Engineer: The target is a phosphopantetheinyl transferase family protein from Marvinbryantia.

Target sequence: MIYFCRKDLDSRGQKHGEQTGAARELLLAGLRLEYGIKQLPDIAADEMGKPYFPGMPQLFFNYSHCREGILCGISDAPIGVDLEPVREHKESLVRRVCHPREAALLQETEQKNPALTKIWVAKEAYLKYLGTGIRSDLRLLDMSAAVLHDEIRFGGCFLHFWRREDICMCACTEKPYSGELRQFEI

Starting binder: DDLSDDELEEIFDELVDEAEELYEDGEDDDEEAADIFILSVFAKKYLDIPLKKQVEALKKAYNKEFN

This is the structural model for those sequences.
Amino acid sequence: MIYFCRKDLDSRGQKHGEQTGAARELLLAGLRLEYGIKQLPDIAADEMGKPYFPGMPQLFFNYSHCREGILCGISDAPIGVDLEPVREHKESLVRRVCHPREAALLQETEQKNPALTKIWVAKEAYLKYLGTGIRSDLRLLDMSAAVLHDEIRFGGCFLHFWRREDICMCACTEKPYSGELRQFEI
Amino acid sequence: DDLSDDELEEIFDELVDEAEELYEDGEDDDEEAADIFILSVFAKKYLDIPLKKQVEALKKAYNKEFN
């Protein structure tokens, strides 16, 4: 299932270690709800830096955090998730991130900032699902369908999108995700 | 480098904040600010462990831009 926690912007929980700790708390809350797991299993990183459970390799998880919130996915199959606050559309970012079809579509799009951010989270969730690391060229991925739809197929996977205020979110899954975004308070 | 985990976390957070500020305040066509910003986002999401590698990657990006 996919879990979201909004962070209080007035608190000082902006350090990287505090963000990782909060993400692991959300992960444990989801593990308790879905699997009855009461203690966070040991977490290791693979060759590409993707975290996993070495003691439960059939249980997949992925999380993403920013100052505004935390997104976590737990599944019996590979999963990637990403969230970002809506970012300002800038030509330099489009040139670094976008496929030519995405760039052309963005020029015709009225709400450029959320559209670009949606493309970004789609690519990051997909790459995290694959576990290929940060060395992939984002411009080779054509996620232009994400601008118009909240459910898309890409690369044999399924991507599902949510937006809460100015936070864009994506989950990339092996099978279509039919659940709601579950919001927790931590 | 013998920094504590707390010290590394503070440096990481400062570098990420600076990268975001450079992007938001920069010119529309500032590719260097965009490169640092993209790296900071990836470091935050892919390289949670080990933190030392994340800090080194960001510092290298900043040194490249200022040298």

Analyst: All structures and binding outcomes here are computed, and none is measured.

Engineer: I'm considering ordering the binder with p.Lys44Ser and p.Leu47Phe. Does it bind better or worse than the start?

Analyst: Better, by prediction. The start has no reliable docked position. Now Ser44, in the second helix, grazes the target's His16 and His65, while loop residue Phe47 brushes its His16 and Met48. Neither substitution can be credited alone. This becomes the working design.

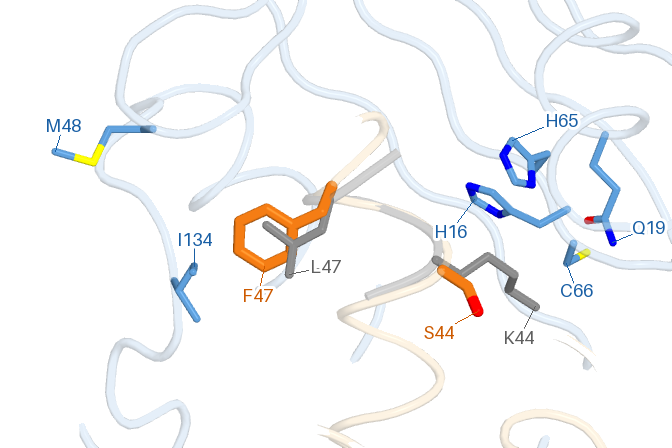
Substitutions p.Lys44Ser and p.Leu47Phe near target His16, Met48 and His65, with old side chains gray, new ones orange and target residues blue. Throughout, dashed lines are the polar contacts of just the one model drawn; the discussion ignores those that don't recur across predictions.

Engineer: Would p.Phe12Met hurt binding?

Analyst: Yes, it's predicted to. Phe12, in the first helix, rests against the target's His16, and with methionine the binder has no dependable placement. A flat ring may suit that histidine better than a flexible chain. Phe12 stays.

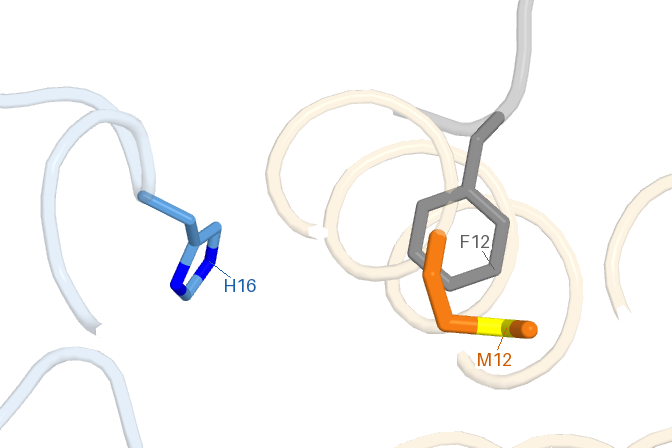
Substitution p.Phe12Met with target His16.

Engineer: Is it correct that p.Phe42Glu outperforms the working design?

Analyst: Correct, in the model, and we keep it. This second-helix position trades packing against the target's Ile134 for contact with its Glu124. Neighbouring negative charges normally repel, so these contacts don't explain the gain.

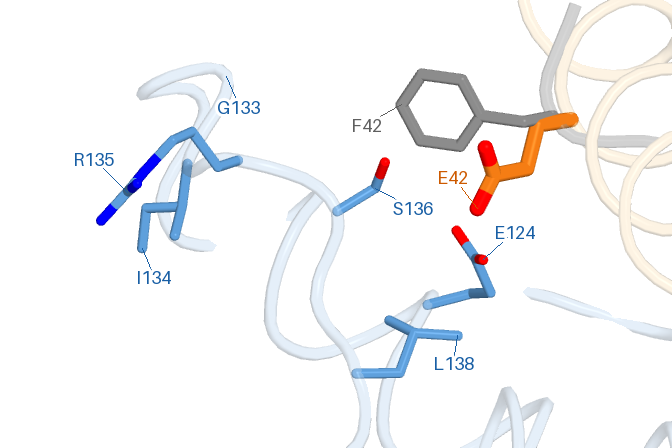
Substitution p.Phe42Glu among target Glu124, Ile134 and Arg135.

Engineer: Does p.Gln54Lys hurt or help?

Analyst: It's predicted to help, and it carries forward. In the third helix, glutamine only skims the target's His16, whereas the longer lysine hydrogen-bonds to it. Binder Asp35 also gains a salt bridge to target Arg135 while Asp17 loses its bridge to target Arg67, so the benefit may not be purely local.

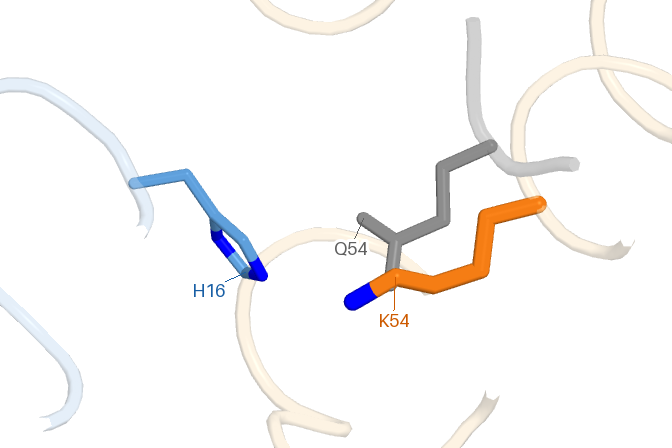
Substitution p.Gln54Lys beside target His16.

Engineer: How does p.Ile49Met stack up?

Analyst: Ahead, computationally, so it joins the working design. Both residues lie against the target's Gly49 and Ile134, but unbranched methionine may let the binder's loop settle better. Its neighbours Phe47 and Asp48 gain contact with target Ser64 and Tyr63 respectively, though Phe47 leaves target His16.

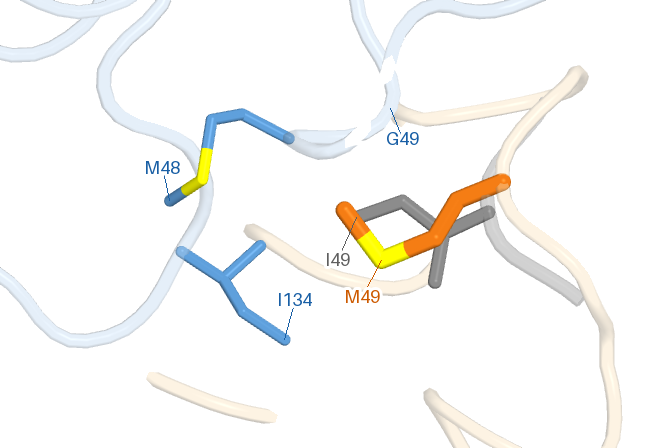
Substitution p.Ile49Met near target Met48, Gly49 and Ile134.

Engineer: Would p.Met49Phe compromise the binder's hold?

Analyst: Yes, the predicted hold weakens. Phenylalanine keeps methionine's partners and adds the target's Met48, but binder Tyr46 and Asp48 lose their packing on target Gly49 and Tyr63. The rigid ring probably displaces the loop. Met49 stays.

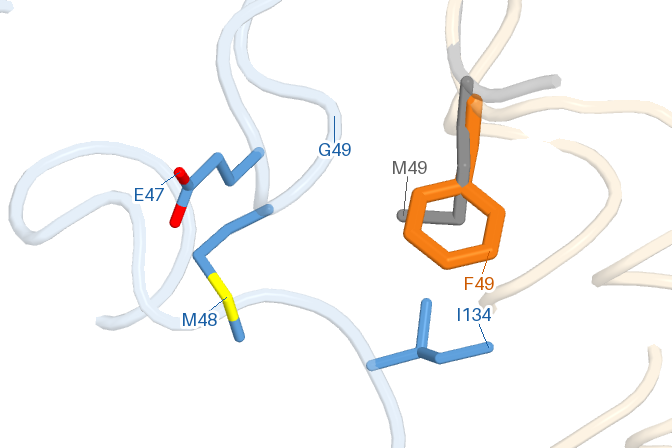
Substitution p.Met49Phe near target Met48, Gly49 and Ile134.

Engineer: Does the p.Ser44Asp variant bind better or worse?

Analyst: Worse, the prediction says. Aspartate keeps serine's backbone hydrogen bond to the target's His65 and adds side-chain bonds to that residue and His16. However, binder Tyr46, Phe47 and Asp48 all lose contacts, suggesting that the new bonds come at the loop's expense. We retain Ser44.

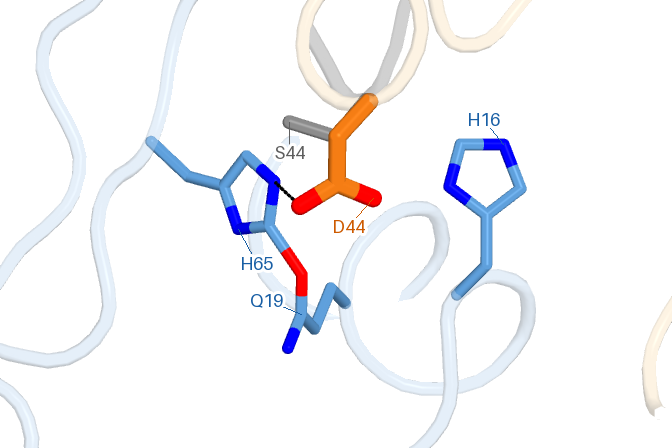
Substitution p.Ser44Asp near target His16 and His65.

Engineer: Would p.Glu42Asp hurt?

Analyst: Yes, predicted binding falls sharply. In the working design, Glu42 now touches the target's Ile134 and hydrogen-bonds to the backbone of its Arg135. Aspartate, apparently too short, loses that bond while remaining near the negative target Glu124. Binder Asp35 also loses its bridge to Arg135. Glu42 stays.

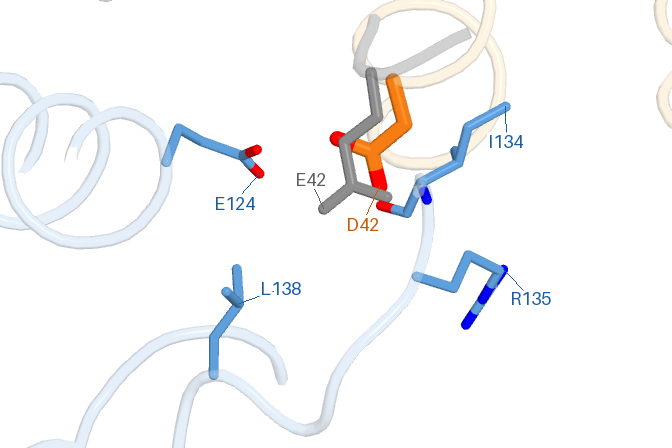
Substitution p.Glu42Asp among target Glu124, Ile134 and Arg135.

Engineer: Is it fair to say p.Ala43Met beats the working design?

Analyst: No, it's modelled as far worse. Alanine, in the second helix, just grazes the target's Ile134, and methionine adds only a faint touch on its His16. Binder Leu39 loses its packing on target Ile134 and Arg135, so the extra bulk may shift the helix. Ala43 remains.

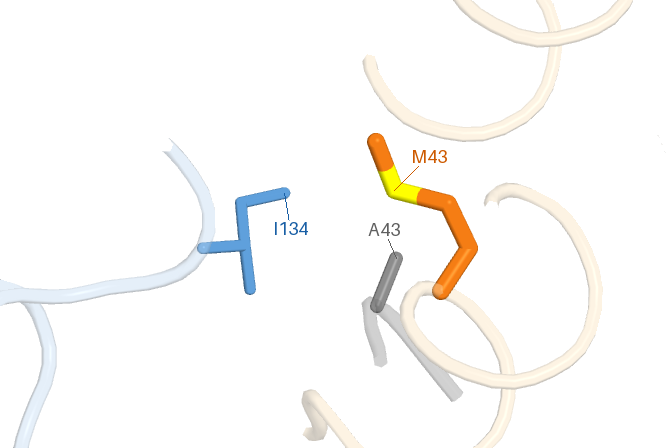
Substitution p.Ala43Met beside target Ile134.

Engineer: Do p.Phe37Ile and p.Lys45Glu together hurt or help?

Analyst: They hurt badly in the prediction, and the binder shifts position. Both sit in the second helix. Ile37 keeps phenylalanine's partners, the target's Arg87 and Trp120. Lys45 forms salt bridges with target Asp82 and Glu84, whereas glutamate faces them with the same charge, despite finding target Lys128. That reversal is the likelier cause, but it isn't tested alone. Neither is kept.

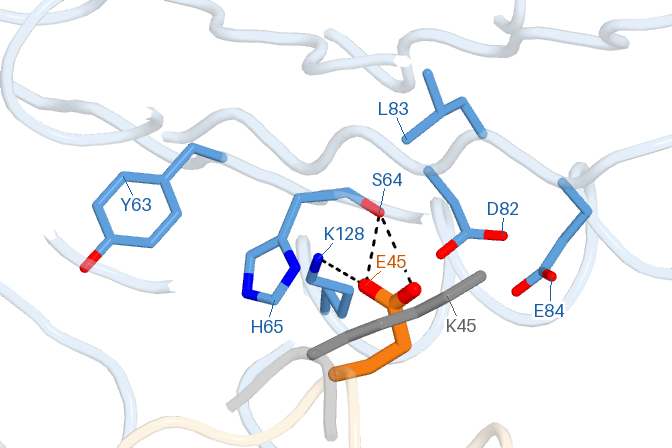
Substitution p.Lys45Glu near target Asp82, Glu84 and Lys128.

Engineer: How does p.Asp30His compare?

Analyst: Far behind, by prediction. Either residue, in the loop before the second helix, only brushes the target's Ser92, so direct contacts don't explain it. Binder Leu39, Lys45 and Phe47 lose packing farther along. Perhaps aspartate stabilizes the start of the helix, as it often does. Asp30 stays.

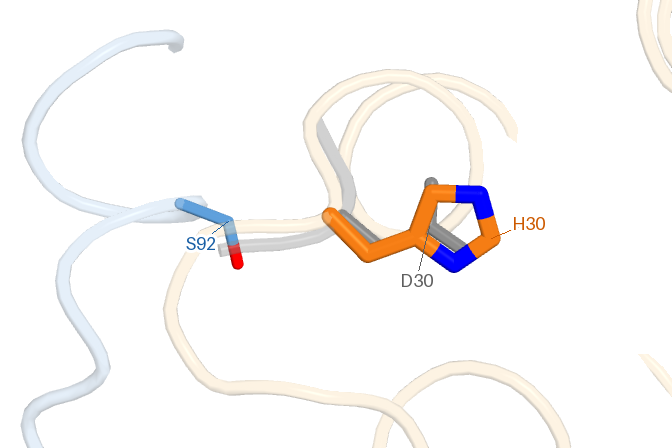
Substitution p.Asp30His beside target Ser92.

Engineer: Would p.Glu24Lys loosen the hold?

Analyst: Unlikely, as the computed hold is about the same. This first-helix residue bonds to the target's Lys90 through its backbone, which lysine does equally, and the new positive charge near target Arg87 seems tolerated. With no gain, we keep Glu24.

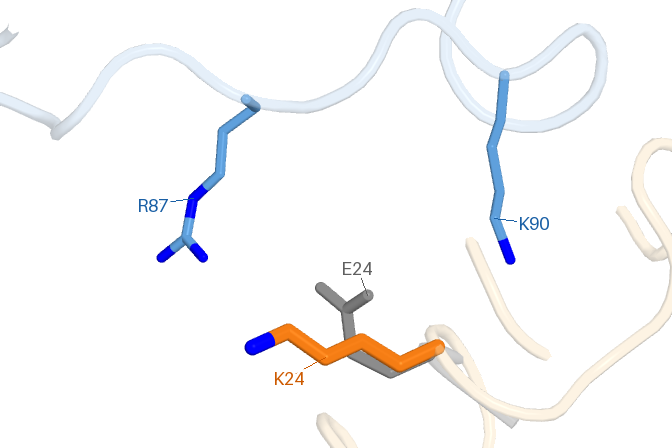
Substitution p.Glu24Lys near target Arg87 and Lys90.

Engineer: Is binding better or worse with p.Phe12Tyr plus p.Ala34Glu?

Analyst: It's predicted to be worse. Tyr12 still rests on the target's His16. In the second helix, Ala34 packs against target Ser92, and glutamate adds a hydrogen bond there and contact with target Leu93. Yet binder Glu20 loses its bridge to target Arg87, and Tyr23 leaves Leu93. Crowding is plausible, but the substitutions' effects can't be separated. Both are dropped.

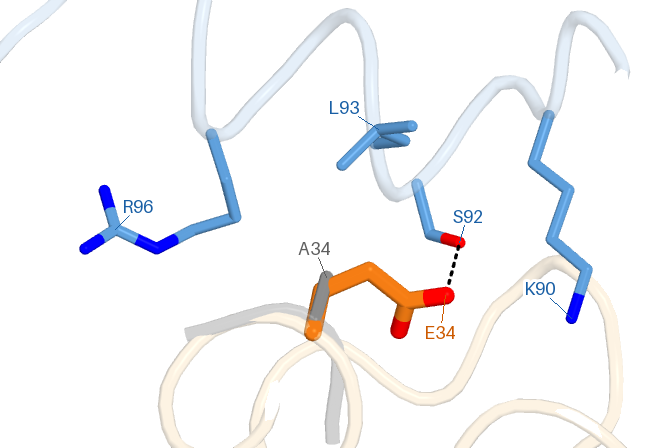
Substitution p.Ala34Glu near target Ser92 and Leu93.

Engineer: Would p.Glu31Asp hurt?

Analyst: Yes, the model shows a large drop. Early in the second helix, Glu31 lies along the target's Ser92, Arg95 and Arg96, bridging to Arg95. Aspartate bridges to both arginines but packs only against Arg96, and binder Asp35 loses target Arg135. Length seems to matter as well as charge. Glu31 stays.

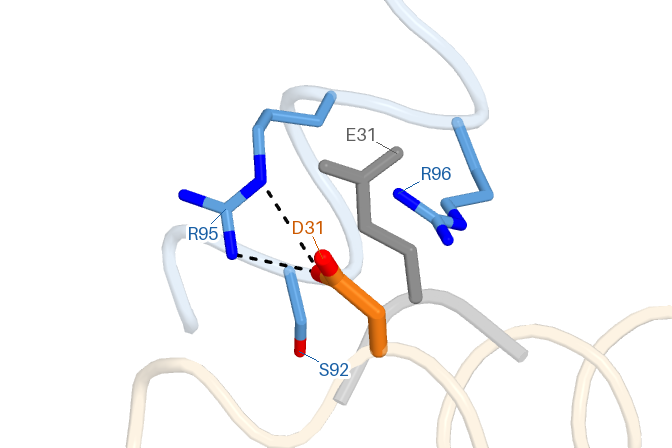
Substitution p.Glu31Asp among target Ser92, Arg95 and Arg96.

Engineer: Does p.Ala57Tyr outperform the working design?

Analyst: No, its predicted binding is much weaker. From the third helix, tyrosine presses on the target's Ile134, which alanine scarcely reaches. Binder Leu39 loses that same partner and Asp35 loses target Arg135, so the ring may be intruding on an occupied site. We keep Ala57.

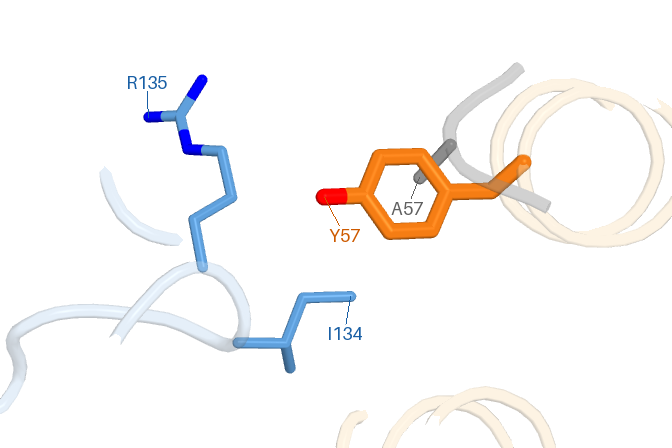
Substitution p.Ala57Tyr near target Ile134 and Arg135.

Engineer: Do p.Ala34Ser and p.Phe47Tyr together hurt or help?

Analyst: They're predicted to hurt greatly. Serine adds hydrogen bonds to the target's Ser92 and Leu93 backbone. Phe47 nestles among target Gln19, Thr20, Ala23, Tyr63, Ser64 and His65, but tyrosine moves toward Gly49 and Pro51, retaining only Tyr63. Its hydroxyl may not fit the original site, though Ser34 could share the blame. Neither carries forward.

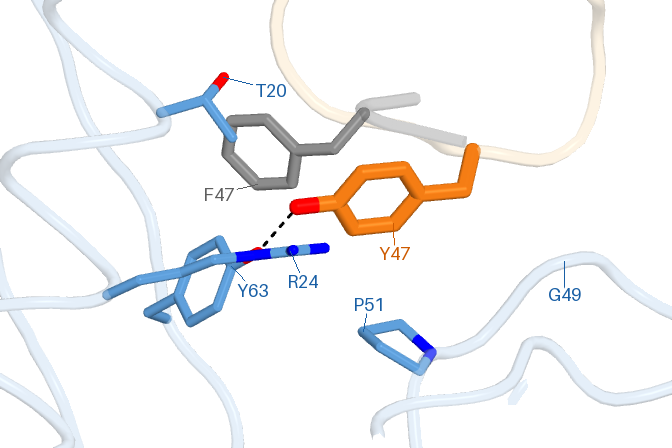
Substitution p.Phe47Tyr near target Thr20, Gly49, Pro51 and Tyr63, with the old binder overlaid on the new pose.

Engineer: Which design is best overall?

Analyst: The one carrying p.Phe42Glu, p.Lys44Ser, p.Leu47Phe, p.Ile49Met and p.Gln54Lys. It's predicted to bind far better than the start, with a confidently modelled interface.

Final binder: DDLSDDELEEIFDELVDEAEELYEDGEDDDEEAADIFILSVEASKYFDMPLKKKVEALKKAYNKEFN

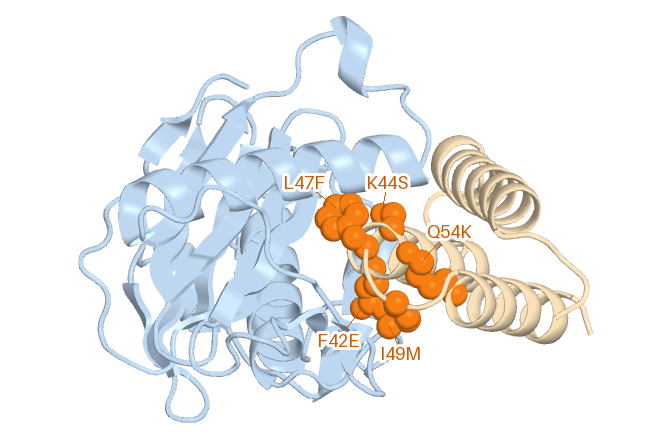
The final complex, with the target pale blue, the binder pale orange and side chains differing from the start as orange spheres.

Engineer: What does this target want from a binder?

Analyst: The predictions favor matched charges with enough reach: binder Glu31 and Asp35 facing target Arg95, Arg96 and Arg135, and binder Lys45 facing target Asp82 and Glu84. Binder Glu42 reaches the target's Arg135 backbone, while Phe12 and Lys54 offer its His16 a ring and a hydrogen bond.

They also favor well-fitted hydrophobic side chains: binder Phe47 beside target Tyr63, Leu39 and flexible Met49 against target Ile134, and Phe37, Ile38 and Val41 against target Trp120. Not all of these are tested individually.

On the binder, they favor small residues at 43, 44 and 57 and aspartate at 30, while 24 tolerates a charge reversal. They weigh against shortening Glu31 or Glu42 and against adding bulk around target Ile134. A new local contact often comes with weaker predicted binding when established contacts elsewhere are lost.